Student: How does a nanobody grip a site where an acidic, proline-containing loop lies beside greasy helical side chains? The target is MIP18 family-like domain-containing protein.

Target sequence: MAFPTSEEILEKLKAIYDPEIPVNIVDLGLIYGVETDEENKKVIVTMTLTAPGCPLAQMIVQMVKETVSQMEGVEDVEVKVTFDPPWNINMISEEGKKILRMYGYDI

Starting nanobody: QLQLVESGGGLVQAGGSLRLSCTASGSAVSMGWFRQGPGKEREFVAYIYLLPDIIYYADSVKGRFTISRDNAKNTLYLQMNSLKSEDTAVYYCAAAVGLRSGSSVWGKGTRVTVSS

Tutor: It has to cover nonpolar surface while finding partners for the polar groups it takes out of water. All structures and outcomes here come from computation, not from experiment. Numbering is sequential along each chain, with no antibody scheme.

Student: Binder Y49 lies against target D18 and P19 and hydrogen-bonds to the D18 backbone. What does Y49->Q do?

Tutor: Predicted binding is about the same, so the start remains the incumbent, our best design so far. Glutamine keeps the hydrogen bond without the packing, and binder P52 meets target Y17, perhaps compensating.

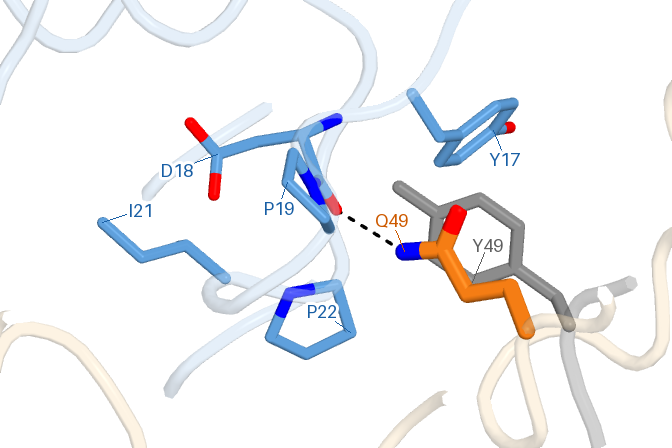
Y49->Q near target Y17, D18 and P19, with the old side chain gray, the new one orange and target residues blue. Throughout, dashed lines are the polar contacts of just the one model drawn; the text goes by what most predictions agree on, which may be fewer bonds.

Student: What about Y49->W with A96->L? Binder A96 only grazes target P19, E20 and L56.

Tutor: The pair is predicted to weaken binding. No reliable pose emerges, so crowding by the larger side chains is only a guess.

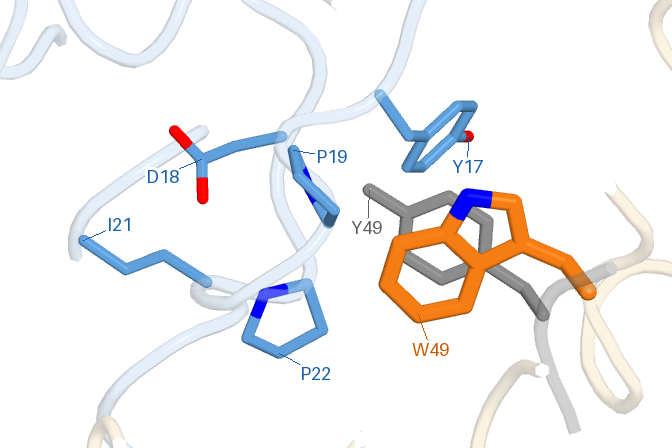
Y49->W beside target Y17, D18 and P19.

Student: And Y49->P with Y56->W? Binder Y56 hydrogen-bonds to the target's Y17 backbone and touches M63.

Tutor: This is a far poorer predicted binder, and its placement is uncertain. Both hydrogen-bonding tyrosines are gone and proline may distort the strand, but their effects cannot be separated.

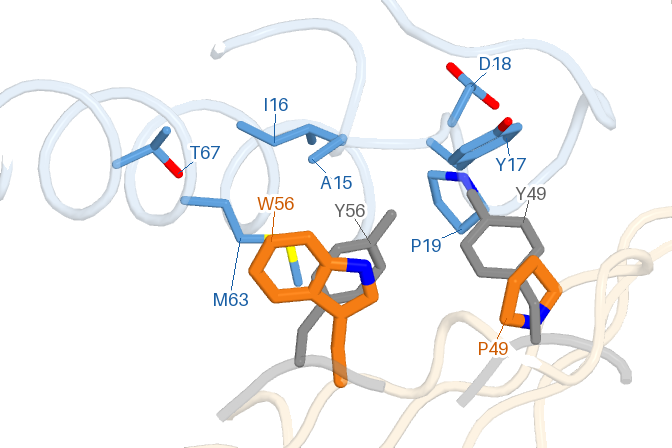
Y49->P and Y56->W near target Y17, D18, P19 and M63.

Student: Binder G102 just brushes target E20. How does G102->H fare?

Tutor: It is predicted to strengthen binding, and this variant becomes the incumbent. Histidine still hardly reaches E20, though binder P52 now meets target Y17. The local contacts do not explain the gain.

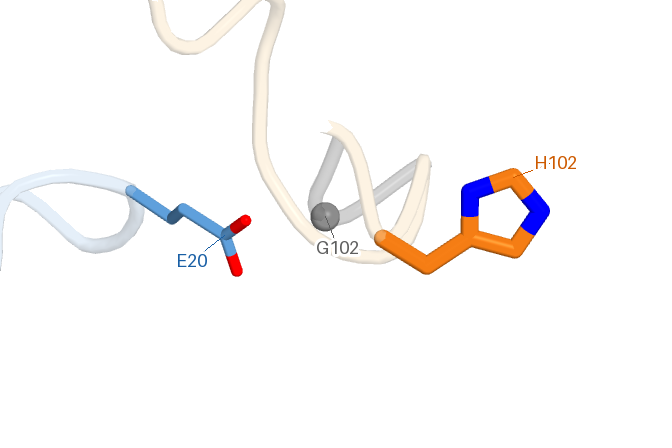
G102->H beside target E20.

Student: Binder Y49 now rests on target Y17, P19 and P22 and bonds to the D18 and I21 backbones, while binder A96 touches target E20. What of Y49->I with A96->L?

Tutor: Predicted binding weakens. L96 reaches target P19, E20 and L56, and the backbone of binder residues 100 to 102 bonds to E20. But I49 keeps only packing against target Y17 and P19, so its lost hydrogen bonds may outweigh those additions.

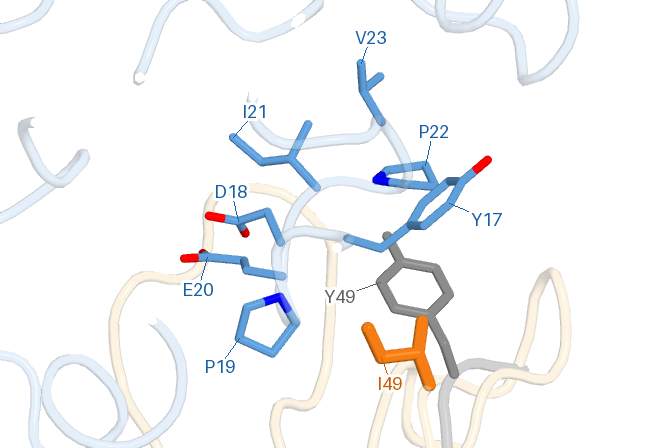
Y49->I along the target loop from Y17 to V23.

Student: What about L99->I with R100->F? Binder L99 contacts target I21 and Y105, and binder R100 skims target I89.

Tutor: That gives a better predicted binder, and both mutations carry forward. I99 adds target P22, F100 sits against target I21, and binder H102 gains contact with target T50 and a backbone hydrogen bond to E20. Fuller nonpolar coverage plausibly helps, though neither mutation is isolated.

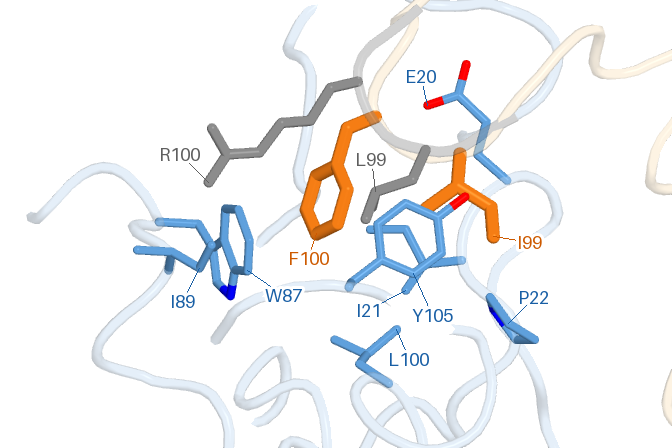
L99->I and R100->F among target I21, P22, I89 and Y105.

Student: Binder S30 hydrogen-bonds to the target's P19 backbone, and binder A95 scarcely meets target L56. What happens with S30->K and A95->T?

Tutor: They are predicted to weaken binding greatly, leaving no dependable pose. Lysine may be too long to reproduce serine's bond, or threonine may fit poorly.

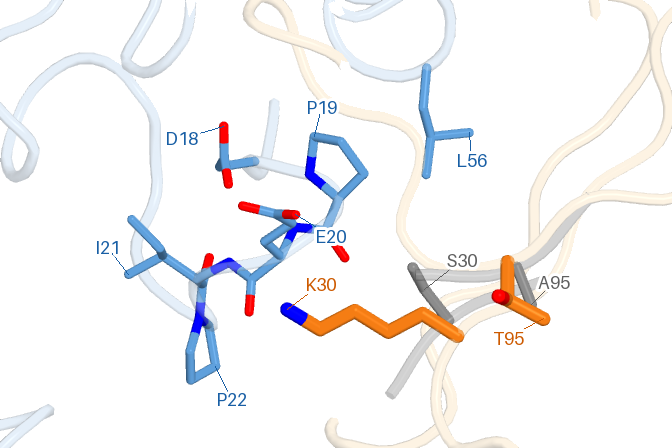
S30->K and A95->T laid onto the earlier design's pose, near target P19, E20 and L56.

Student: And A95->L alone, at that same marginal contact?

Tutor: A much poorer predicted binder results, again without a trustworthy pose. Both variants that enlarge this alanine fare badly, which suggests limited room, possibly within the nanobody itself.

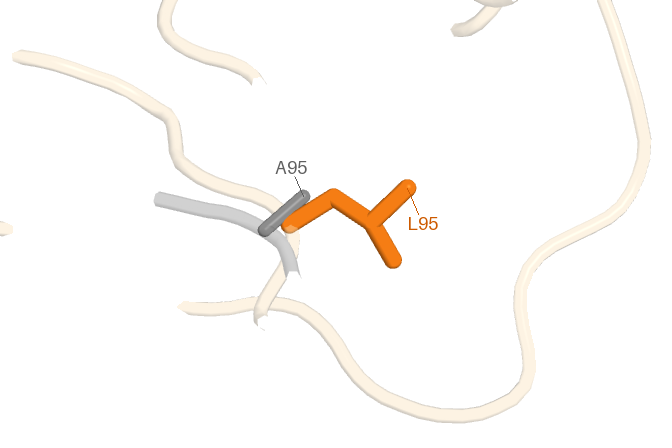
A95->L, with no target residue close enough to be drawn.

Student: Binder P52 leans on target Y17. What does P52->V do?

Tutor: It is predicted to strengthen binding and joins the incumbent. Valine spans target Y17 and P22. Binder L51, I99 and F100 gain target P22, Y103 and Y105 respectively, although binder H102 leaves target T50 and A51. Removing proline may let the loop settle onto the nonpolar surface.

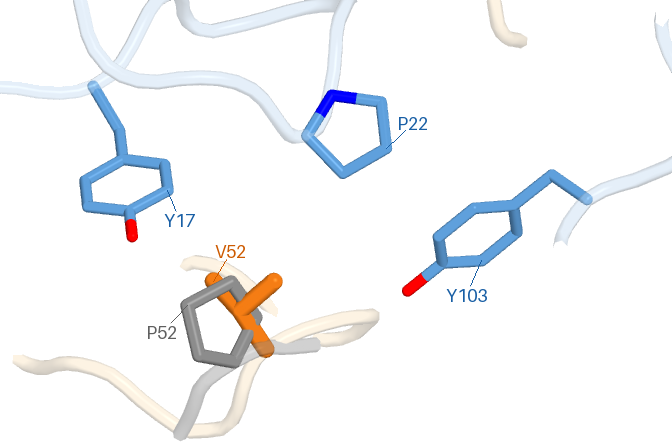
P52->V near target Y17, P22 and Y103.

Student: Here binder Y49 bonds to the target's Y17 backbone and contacts Y17, D18, P19 and M59. How about Y49->N?

Tutor: The variant is a poorer predicted binder. Asparagine bonds to the D18 backbone but loses the packing. Binder Y47 also loses target L56, and binder I99 loses target I21, despite new contacts elsewhere. Being shorter than glutamine, asparagine may fill the space less well.

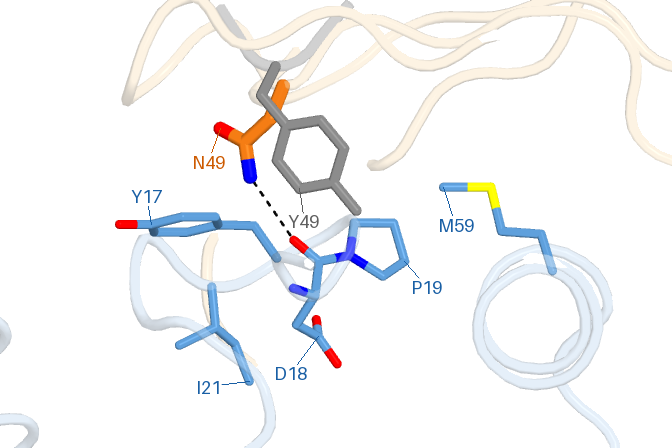
Y49->N near target Y17, D18, P19 and M59.

Student: And Y49->E with S104->A, where binder S104 touches target L56?

Tutor: Predicted binding weakens sharply. A104 still touches L56, whereas E49 makes no hydrogen bond and only skirts the target loop. Repulsion from target D18 and E20 is a plausible cause, though the alanine could contribute.

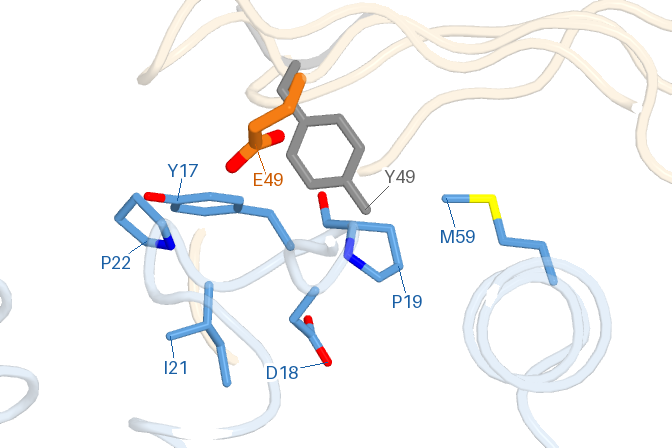
Y49->E beside target D18, P19, I21 and P22.

Student: Binder F100 lies against target I21, L100 and Y105, and the backbone of binder H102 bonds to target E20. What do F100->R and H102->G do?

Tutor: Restoring these starting residues makes a far poorer predicted binder. Arginine finds no lasting contact, and glycine lacks the E20 bond. That suggests this stretch matters, without showing which position matters more.

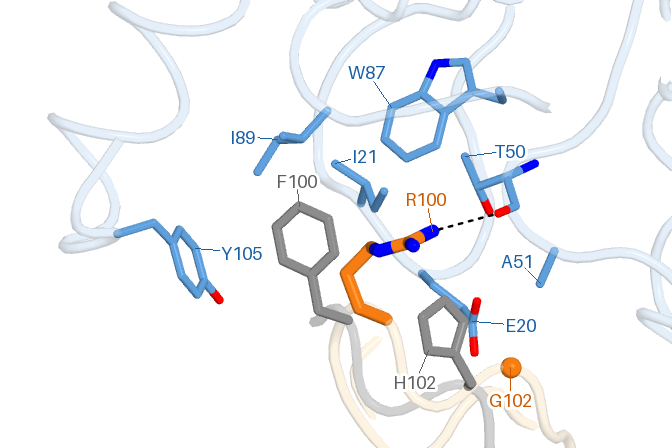
F100->R and H102->G near target E20, I21 and Y105.

Student: What about H102->Y, at that same E20 contact?

Tutor: Predicted binding is essentially unchanged, so histidine stays. Tyrosine keeps the bond and touches target T50, while binder F100 reaches target I89. A bond made by the backbone can presumably survive an exchange of rings.

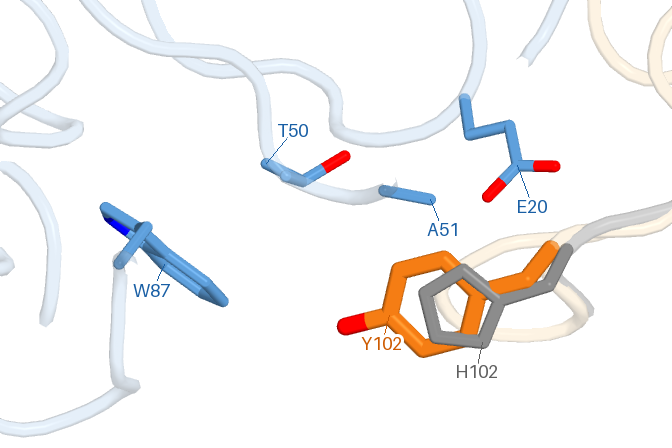
H102->Y beside target E20, T50, A51 and W87.

Student: Binder Y47 covers target P19, L56 and M59, and binder Y49 still holds the target's Y17 backbone. How do Y47->L and Y49->Q fare?

Tutor: Together they are predicted to strengthen binding, giving a new incumbent. L47 only grazes P19 and M59, while Q49 bonds to the target's D18 backbone and touches P19. Binder F100 gains target W87 and a backbone bond to E20, and binder H102 regains target A51, though binder F34 and F44 give up some contact. Smaller residues may let the nanobody reseat. Y49->Q alone is neutral in the starting design, but that different background leaves the credit uncertain.

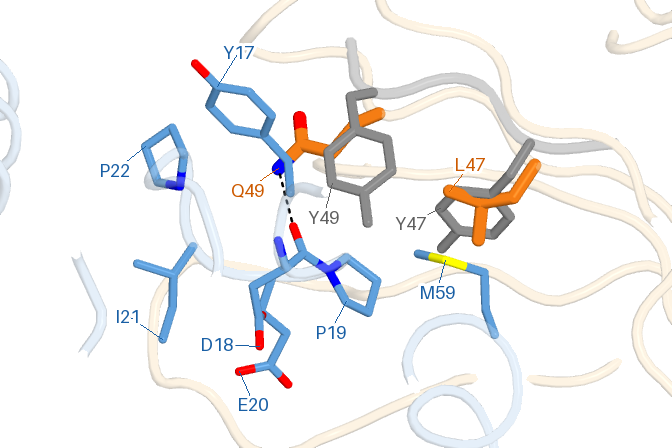
Y47->L and Y49->Q near target D18, P19 and M59.

Student: What of S30->T with G98->K? Binder S30 touches target P19 and bonds to its backbone, and binder G98 lightly brushes target E20.

Tutor: They are predicted to weaken binding greatly. Threonine keeps serine's contacts and lysine hardly meets E20, so the contacts offer no explanation. The loop might need glycine's flexibility.

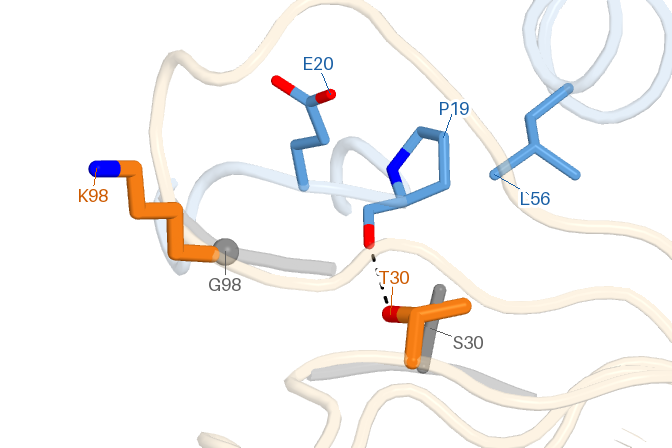
S30->T and G98->K near target P19, E20 and L56.

Student: And I99->Y with H102->I? Binder I99 contacts target I21, P22, Y103 and Y105, with a backbone bond to Y105. Binder H102 bonds to target E20 and touches T50 and A51.

Tutor: This variant is a much poorer predicted binder. Y99 retains only packing against P22 and Y105, I102 has no stable contact, and binder F100 and S103 lose backbone bonds to target E20. Either mutation may displace the loop.

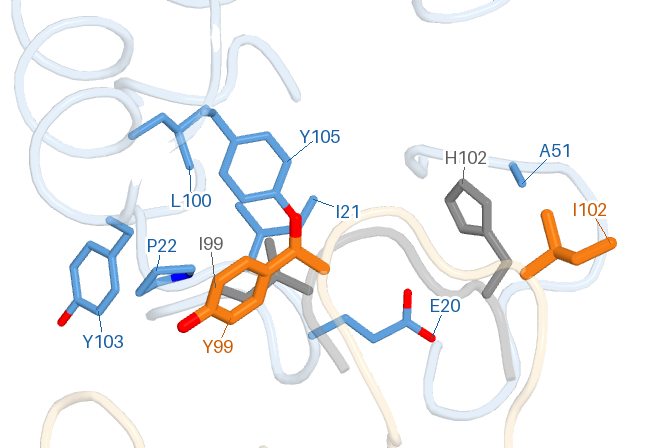
I99->Y and H102->I among target E20, I21, P22, Y103 and Y105.

Student: Which design is best overall?

Tutor: The one carrying Y47->L, Y49->Q, P52->V, L99->I, R100->F and G102->H. It is a far better predicted binder than the start, with a confidently modelled interface.

Final sequence: QLQLVESGGGLVQAGGSLRLSCTASGSAVSMGWFRQGPGKEREFVALIQLLVDIIYYADSVKGRFTISRDNAKNTLYLQMNSLKSEDTAVYYCAAAVGIFSHSSVWGKGTRVTVSS

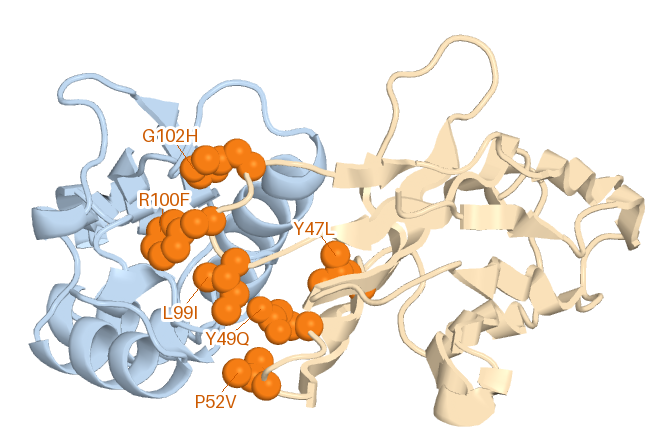
The final complex, with the target pale blue, the binder pale orange and side chains that differ from the start as orange spheres.

Student: So what does this target want from a binder?

Tutor: The predictions favor hydrogen bonds to its acidic loop, surrounded by nonpolar packing. Binder S30, Q49 and Y56 bond to the target's backbone, while the backbone of binder residues 100 to 103 holds target E20. Branched V52 and I99 and aromatic F100 on the binder cover target Y17, I21, P22 and Y105. Binder F34, F44 and W106, never varied, cover the helical patch around target L56 and M59.

They also favor histidine or tyrosine at binder position 102, and glutamine or tyrosine at 49, best as glutamine paired with leucine at 47. They disfavor asparagine at 49 and leucine at 95. Paired mutations add more tentative warnings against an acid at 49, arginine at 100, tyrosine at 99, and extra bulk at 30, 96 or 98.